Designing a minibinder for the Encephalitozoon HSB-like chaperone

The target is the HSB-like chaperone from Encephalitozoon.

Target sequence: MGSPSRYFDIFGMKPSFAIDQDILKEKYFEISKKLHPDRPGLSFAGDTSIEEVNKAYDTLKNDLARARYLSNAKKLSVDKKFLEDVLEYEEAISNISSDEDERRVKEDLQRRIAQCKQHLGEEHLAKWGYYERLMKMLNKRKEQENRANVH

Starting binder sequence: QLNKKGGELLFPDFDDENFGFVVEFGDKIEAFASADDLAEELEELKKNDPELAEEYLKKMGLELDENKSIKELIKSAKFVPFNSSTIKELLQ

Modelled complex:
Amino acid sequence: MGSPSRYFDIFGMKPSFAIDQDILKEKYFEISKKLHPDRPGLSFAGDTSIEEVNKAYDTLKNDLARARYLSNAKKLSVDKKFLEDVLEYEEAISNISSDEDERRVKEDLQRRIAQCKQHLGEEHLAKWGYYERLMKMLNKRKEQENRANVH
Amino acid sequence: QLNKKGGELLFPDFDDENFGFVVEFGDKIEAFASADDLAEELEELKKNDPELAEEYLKKMGLELDENKSIKELIKSAKFVPFNSSTIKELLQ
Repeated sequence: MGSPSRYFDIFGMKPSFAIDQDILKEKYFEISKKLHPDRPGLSFAGDTSIEEVNKAYDTLKNDLARARYLSNAKKLSVDKKFLEDVLEYEEAISNISSDEDERRVKEDLQRRIAQCKQHLGEEHLAKWGYYERLMKMLNKRKEQENRANVH
Repeated sequence: QLNKKGGELLFPDFDDENFGFVVEFGDKIEAFASADDLAEELEELKKNDPELAEEYLKKMGLELDENKSIKELIKSAKFVPFNSSTIKELLQ
């Protein structure tokens, strides 16, 4: 795990949750070309490896991973009461019976994630991971539904 | 009672590089960034309240061993999925 600034330093960017994804992508491609195995002797940022550049890019391009990196937290904590909320979401997702039900759950989770992005405190950072997993569950349910309807 | 230790968050059906070591500590659910971070917290707890540290290890299906560090115990632990079933057991 690098320092909170190392990954941003690799791309010549200021540490911040707010970033321009296009600029990050451009910096990633520029550095990756300079570190290409077929171009020995090129140096960028001294001891930077392509493995570290790839890890830095994967971390910074993802909103939650970027927020976690900036926090440098070793532990994220939620109350057991919050897990009751998570179970309620999981049950709601499991019981979706219409497009309107799906839209309602999706919009609620999106709202919760947006709140986490606005506050970025330890509590919101911890809850954000659960909300992202619930979103993945919702998307996977839709994907499985589509497969079941084929043939 | 089933020992509830997770190496994954709630929905393990996706490949996710952000695995946490999820454990119950009192009324909190703690997700640690690594096994080393969890081991450090348990070692500190052992210094301050060895009876409670042993209780938490037993809940994880682990026992103190004079020949093994907590880090070694955690790395050899069997992980259980962190899902609705295991969450319901934790909340009982």

All structures and binding effects described here are computational predictions, not experimental measurements.

1. What happens when the starting binder, the first baseline, receives E30F, E41A and L90V? The variant is expected to hurt binding severely, and no reliable pose emerges. In the baseline, binder Glu30 packs against target Lys75 and hydrogen-bonds to Ser77, binder Glu41 forms a salt bridge with Lys75, and binder Leu90 only grazes Lys80. Losing those polar partnerships may matter, but the mutations cannot be judged separately.

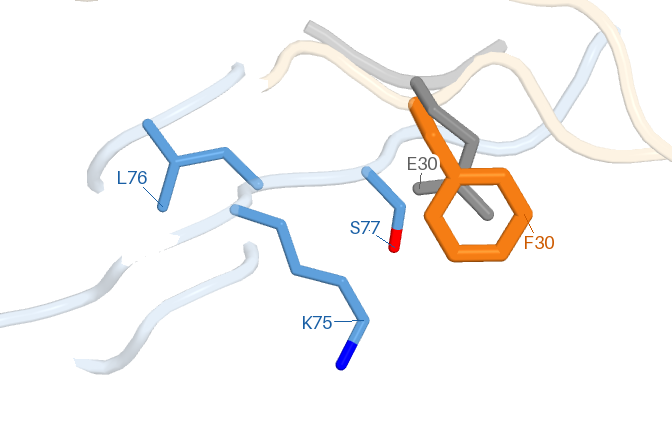
E30F is shown near target Lys75, Leu76 and Ser77, with the old side chain gray, the new one orange and target residues blue. The close-ups each come from a single predicted structure, whose polar contacts are dashed; the discussion ignores those that don't recur across predictions.

2. How does the binder fare with F32M and L90H? A large loss of binding is predicted, with no dependable placement on the target. Binder Phe32, on the second strand, originally rests against target Lys75, while Leu90, on the fourth helix, hardly reaches Lys80. Flexible methionine may support the lysine less well than a flat ring, although the histidine could also be responsible.

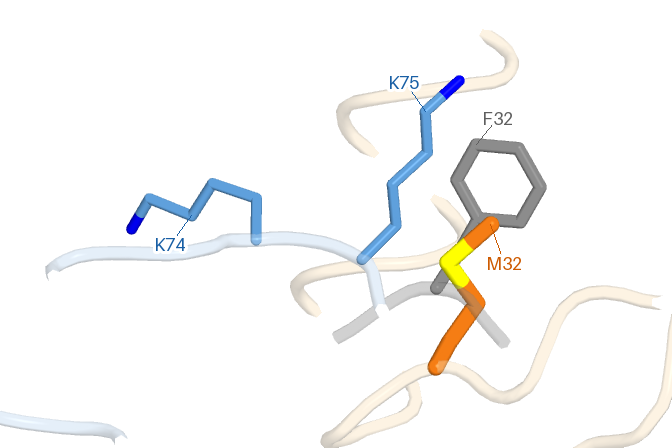
F32M is shown with target Lys74 and Lys75.

3. What does E30Q do on its own? It is expected to hurt. Binder Gln30 packs against target Ser77 but lacks the glutamate's hydrogen bond and its contact with Lys75. The pose shifts: binder Phe11 and Phe14 reach target Leu76, while Phe82 leaves Tyr130, Ile87 leaves Leu83 and Leu91 stops packing on Lys80. An amide of similar size apparently cannot hold the same arrangement.

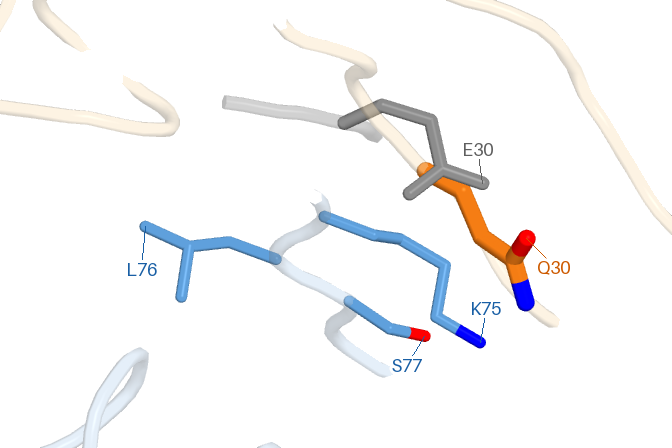
E30Q is shown with target Lys75, Leu76 and Ser77.

4. What about E30T at the same position? This mutation is expected to help, and it enters the baseline. Like glutamate, binder Thr30 packs against target Lys75 and hydrogen-bonds to Ser77, so a negative charge is not required here. The contacts alone do not explain the gain. Threonine's preference for strands may steady this segment, which pairs with the target's backbone.

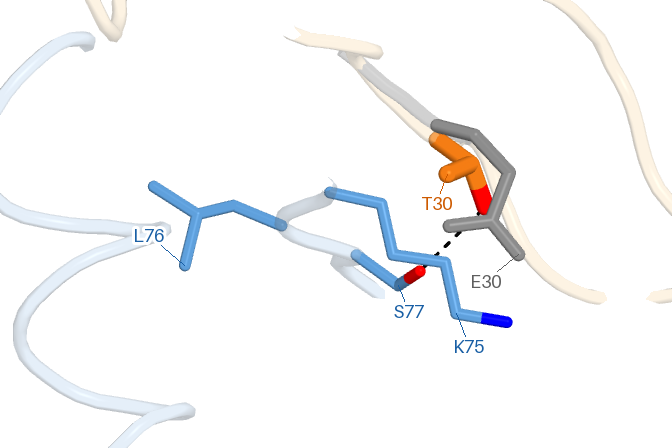
E30T is shown with target Lys75, Leu76 and Ser77.

5. How do D13E and E24K affect the Thr30 baseline? Together they are expected to hurt. Binder residue 13, in a loop, has no lasting target contact in either form. On the first strand, Glu24 loses its salt bridge with target Lys80 on becoming lysine, which plausibly repels its former partner. The pose moves, and binder Ile29 stops packing on Lys80, though Leu91 gains a backbone hydrogen bond to it.

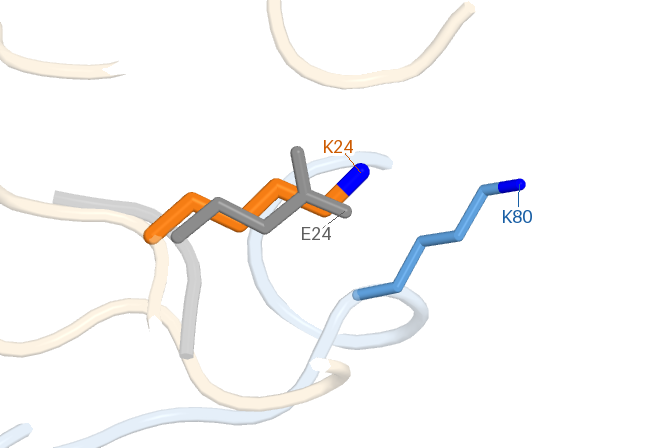
E24K is shown with target Lys80.

6. What follows from combining L9F, T30I and E41K? Predicted binding suffers badly, and the complex cannot be modelled with confidence. Binder Leu9 has no stable target contact to lose. Isoleucine, however, lacks the hydroxyl that suits Thr30 to target Ser77, and lysine replaces the helical Glu41 that pairs with target Lys75. Either change could contribute, but neither is isolated.

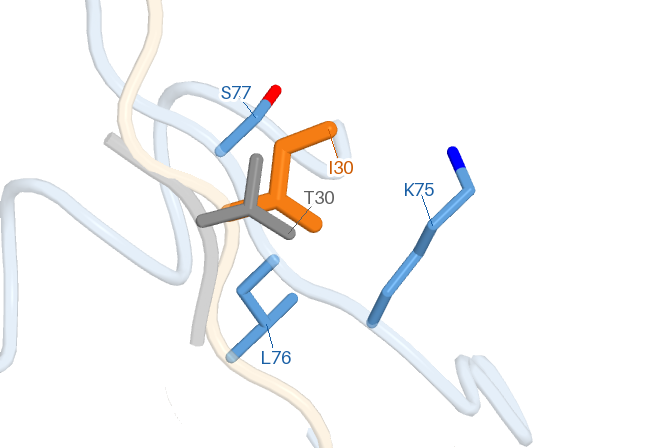
T30I is shown with target Lys75, Leu76 and Ser77.

7. What is the effect of the loop mutations F14Y and N18E? The pair is expected to help, and both carry forward. Binder Phe14 only brushes target Arg68, whereas Tyr14, in a shifted pose, packs against Tyr130 and Arg133 and hydrogen-bonds to Glu90. Binder Glu18 forms a salt bridge with Arg68 where asparagine had no steady partner, and Phe19 settles against target Lys74. The added hydroxyl and charge both find suitable partners, so the credit cannot be divided.

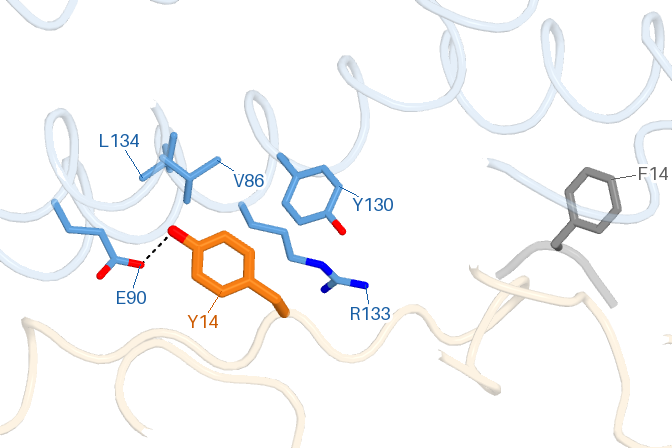
F14Y is shown with target Val86, Glu90, Tyr130, Arg133 and Leu134, with the old binder laid onto the new pose.

8. How does F82I compare with this baseline? The substitution is expected to hurt. Binder Phe82 packs against target Tyr130 from a loop, while isoleucine makes only glancing contact with Tyr130 and Arg133. Both side chains are hydrophobic, which suggests that the reach and flat face of the phenyl ring are what count.

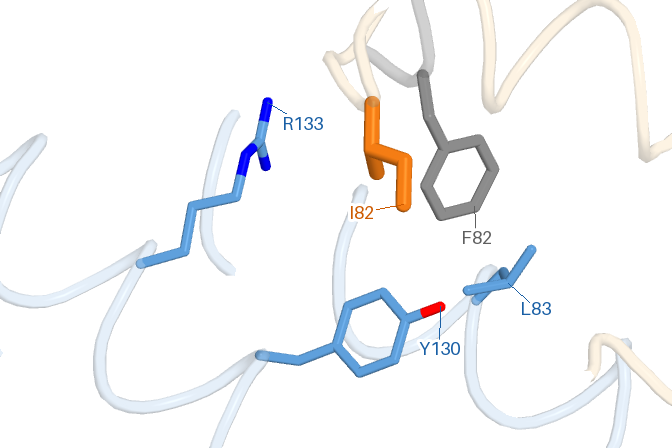
F82I is shown with target Leu83, Tyr130 and Arg133.

9. What comes of S84Y, on the binder's fourth helix? Weaker binding is predicted. Binder Ser84 hydrogen-bonds to target Glu90, and tyrosine trades that bond for packing against Val86, Glu90, Leu134 and Met137. Binder Leu91 also reaches target Leu87. Broader contact brings no benefit here, perhaps because the bulky ring intrudes on the area around Glu90 that binder Tyr14 already uses.

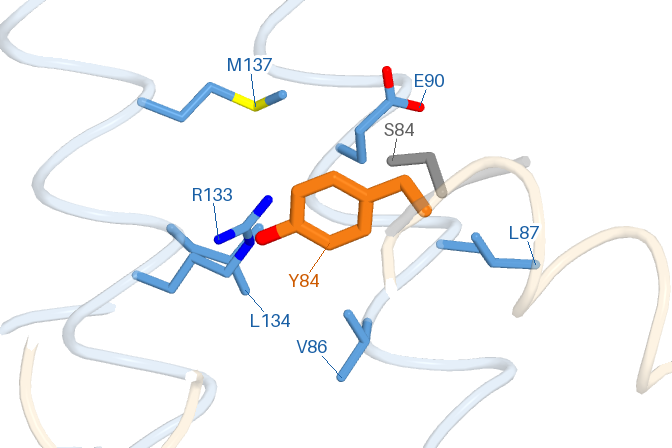
S84Y is shown with target Val86, Leu87, Glu90, Arg133, Leu134 and Met137.

10. How do K5M, E24D and D27N perform together? They are expected to hurt. Binder residue 5 has no steady target contact before or after. The shorter Asp24 keeps the salt bridge with target Lys80 but no longer packs against it. Asn27 removes a negative charge near target Asp79, yet loses the backbone hydrogen bond to Lys80. The looser hold on that lysine may outweigh any relief from repulsion.

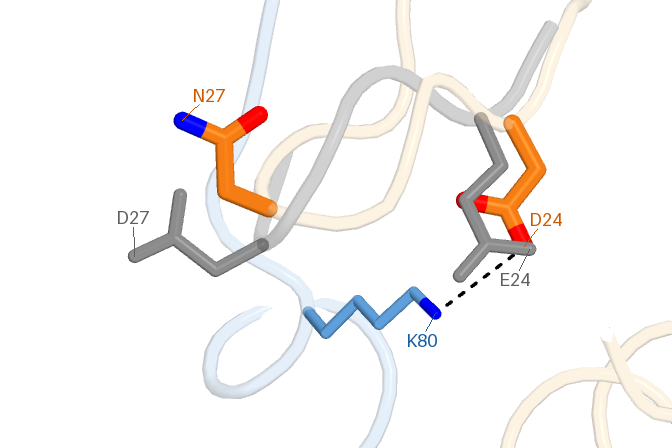
D27N and E24D are shown with target Lys80.

11. What do L9A and E17I bring? This variant is expected to hurt binding. Neither original binder residue contacts the target steadily. Ala9 does not either, and Ile17 just skims target Arg68 and Gly129. Nearby, binder Asp16 and Glu18 both lose their salt bridges with Arg68, and Asp16 pairs with target Lys136 instead. The cost thus seems indirect, arising from a rearranged loop.

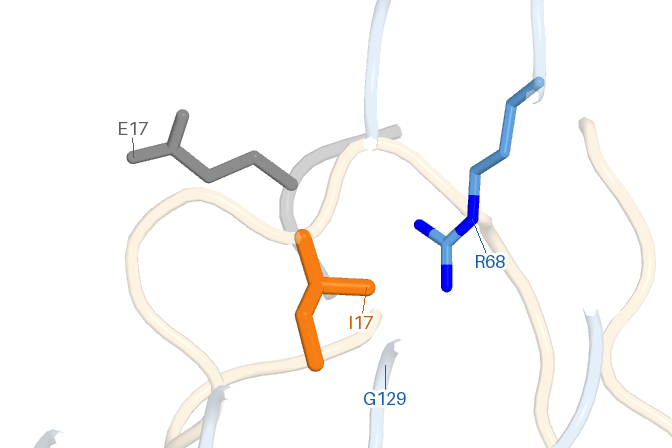
E17I is shown with target Arg68 and Gly129, with the old binder laid onto the new pose.

12. Where do G20P, I29V and A31S leave the design? They are expected to help, and all three join the baseline. Binder Val29 keeps the backbone hydrogen bond to target Val78 and the packing on Leu83, giving up side-chain contact with Lys80. Ser31 preserves alanine's backbone bond to target Leu76. Residue 20 has no lasting target contact, though proline might stiffen its loop. The contacts offer no clear reason for the gain.

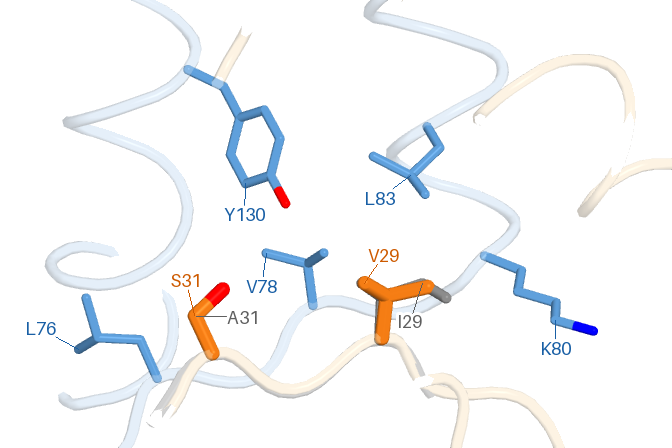
I29V and A31S are shown with target Leu76, Val78, Lys80, Leu83 and Tyr130.

13. How does this baseline respond to V29E, D37N and F82W? The predicted harm is large. Binder Glu29 retains valine's contacts and adds a hydrogen bond to target Tyr130, and Asn37 packs on Lys74 as aspartate does. Trp82, however, loses the packing against Tyr130, and binder Tyr14 loses its hold on Glu90 and Tyr130. A charge beside hydrophobic target Leu83, or an oversized ring at 82, could be disturbing this patch.

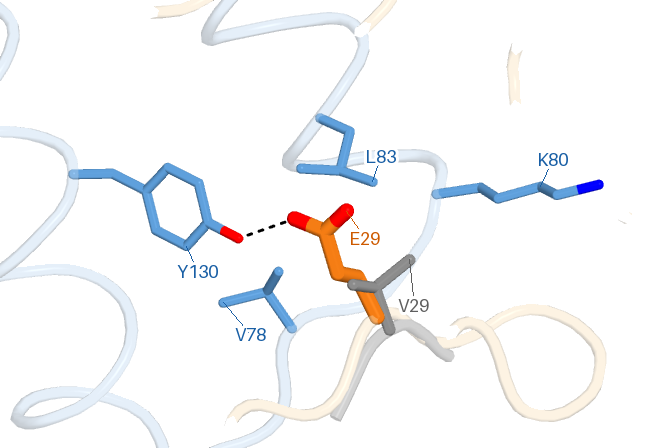
V29E is shown with target Val78, Lys80, Leu83 and Tyr130.

14. What if V29E is paired with S84N? This combination is expected to hurt greatly. Binder Glu29 still contacts target Val78 and Leu83, while Asn84 loses serine's now faint contact with Leu87 and Glu90. Binder Tyr14 loses its Val86 packing and Glu90 hydrogen bond, and Pro12 leaves target Met137. Binder Phe11 reaches Met137 and Glu18 reaches Ala65, apparently without compensating. Tyr14 is disturbed in both Glu29 variants, which casts suspicion on the glutamate without isolating it.

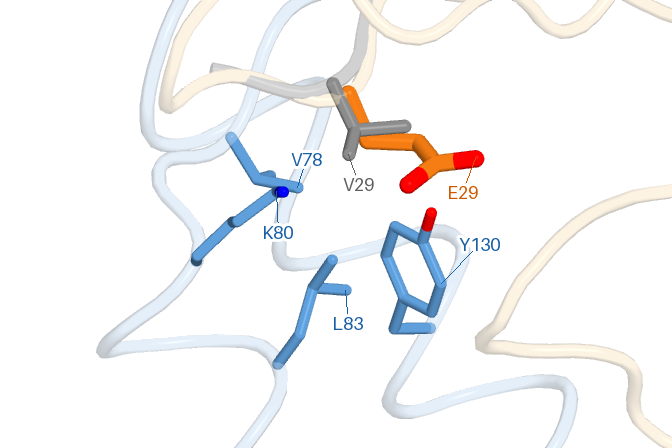
V29E is shown with target Val78, Lys80, Leu83 and Tyr130.

15. What results from Y14K, T30F and F32R? Binding is expected to be hurt severely, and no trustworthy pose is found. Baseline Tyr14 nestles among target Val86, Glu90, Tyr130, Arg133 and Leu134, a space lysine would probably fill poorly. Phe30 cannot offer threonine's side-chain hydrogen bond to target Ser77, and Arg32 puts a positive charge where a ring meets Lys75. Any of these could contribute.

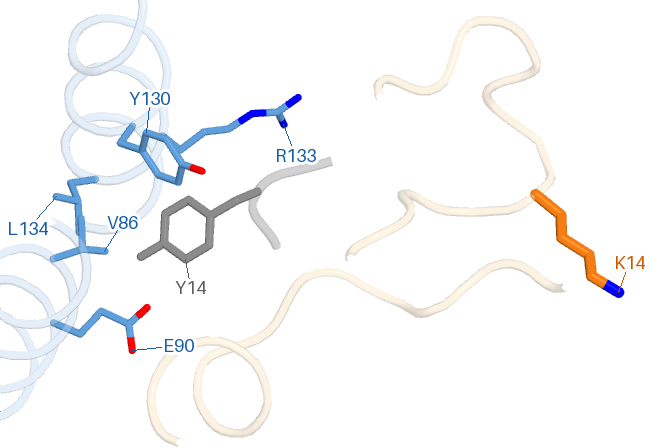
Y14K is shown with target Val86, Glu90, Tyr130, Arg133 and Leu134, with the variant laid onto the earlier design's pose.

16. What is the outcome of D13G with D27Q? They are expected to make little difference, and the baseline stays. Binder residue 13 remains marginal, grazing target Arg133 and, as glycine, Met137 too, which binder Phe11 now packs against. Gln27 keeps the backbone hydrogen bond to target Lys80. Since that bond uses the main chain, it can plausibly survive some side-chain changes.

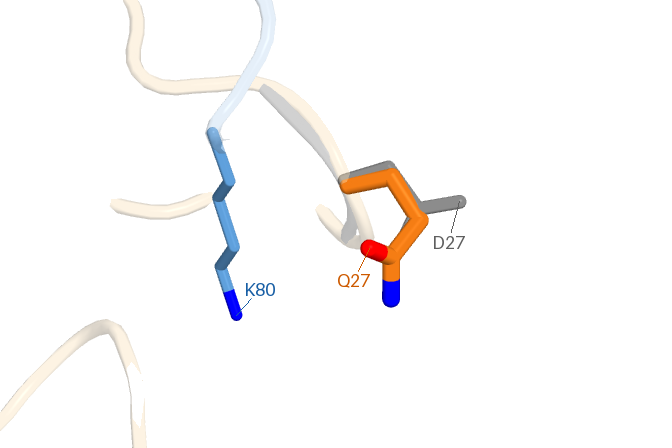
D27Q is shown with target Lys80.

17. How do E41D and L90D affect the baseline? The two are expected to hurt. Binder Asp41 keeps the packing and salt bridge with target Lys75, and residue 90 still scarcely meets Lys80. Binder Ala33 stops packing on target Lys74, while Phe11 gains contact with Glu90, Ser94 and Met137. These contacts do not clearly explain the loss, but aspartate is a poor helix former, and both mutations lie in helices.

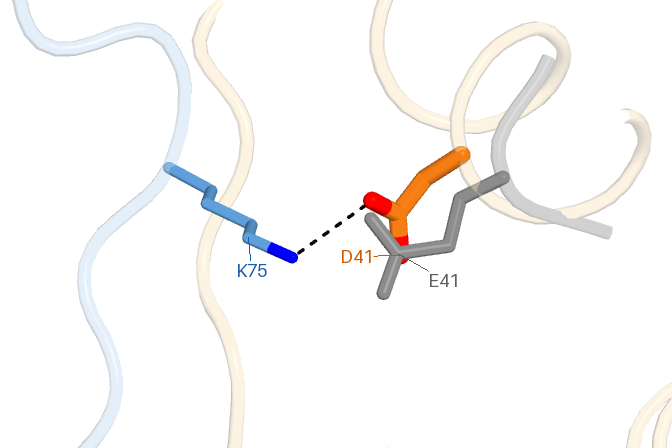
E41D is shown with target Lys75.

The best design overall is variant 12, carrying F14Y, N18E, G20P, I29V, E30T and A31S. It is predicted to bind far better than the starting design, with a confidently modelled interface.

Final binder sequence: QLNKKGGELLFPDYDDEEFPFVVEFGDKVTSFASADDLAEELEELKKNDPELAEEYLKKMGLELDENKSIKELIKSAKFVPFNSSTIKELLQ

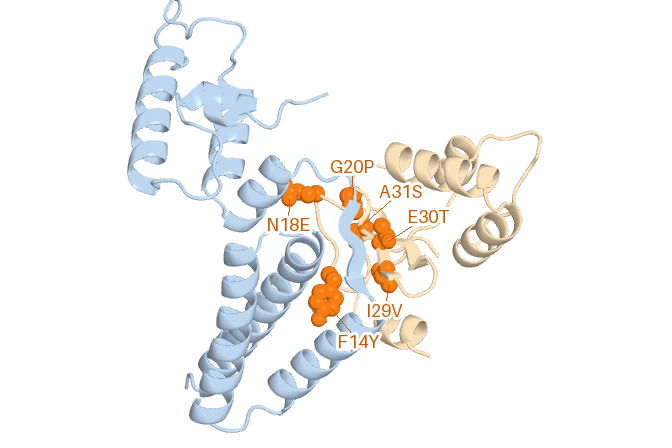
The whole final complex is shown with the target pale blue, the binder pale orange and side chains that differ from the start as orange spheres.

The predictions favor a binder that pairs with the target's strand, with binder residues 27, 29, 31 and 33 making backbone hydrogen bonds to target Lys80, Val78, Leu76 and Lys74. Along this edge, they favor a modest hydrophobic residue at 29 against Leu83, threonine at 30 for Ser77, and phenylalanine at 32 against Lys75. Charges are complementary: binder Glu24 meets Lys80, Glu41 meets Lys75, Lys28 meets Asp79, and Asp16 and Glu18 meet Arg68.

On the target's helices, the models favor binder Tyr14, whose ring packs among Val86, Tyr130, Arg133 and Leu134 and which hydrogen-bonds to Glu90. Binder Phe82 suits Tyr130, small Ser84 suits the space near Glu90, and hydrophobic Ile87 and Leu91 cover the surface around target Leu83.

The single mutations argue against glutamine at 30, isoleucine at 82 and tyrosine at 84. With less certainty, the combined mutations argue against glutamate at 29, positive charges facing the target's lysines, shorter acids at 24 and 41, and changes that pull the acidic loop off Arg68. Extra contacts do not reliably improve predicted binding when established ones are lost.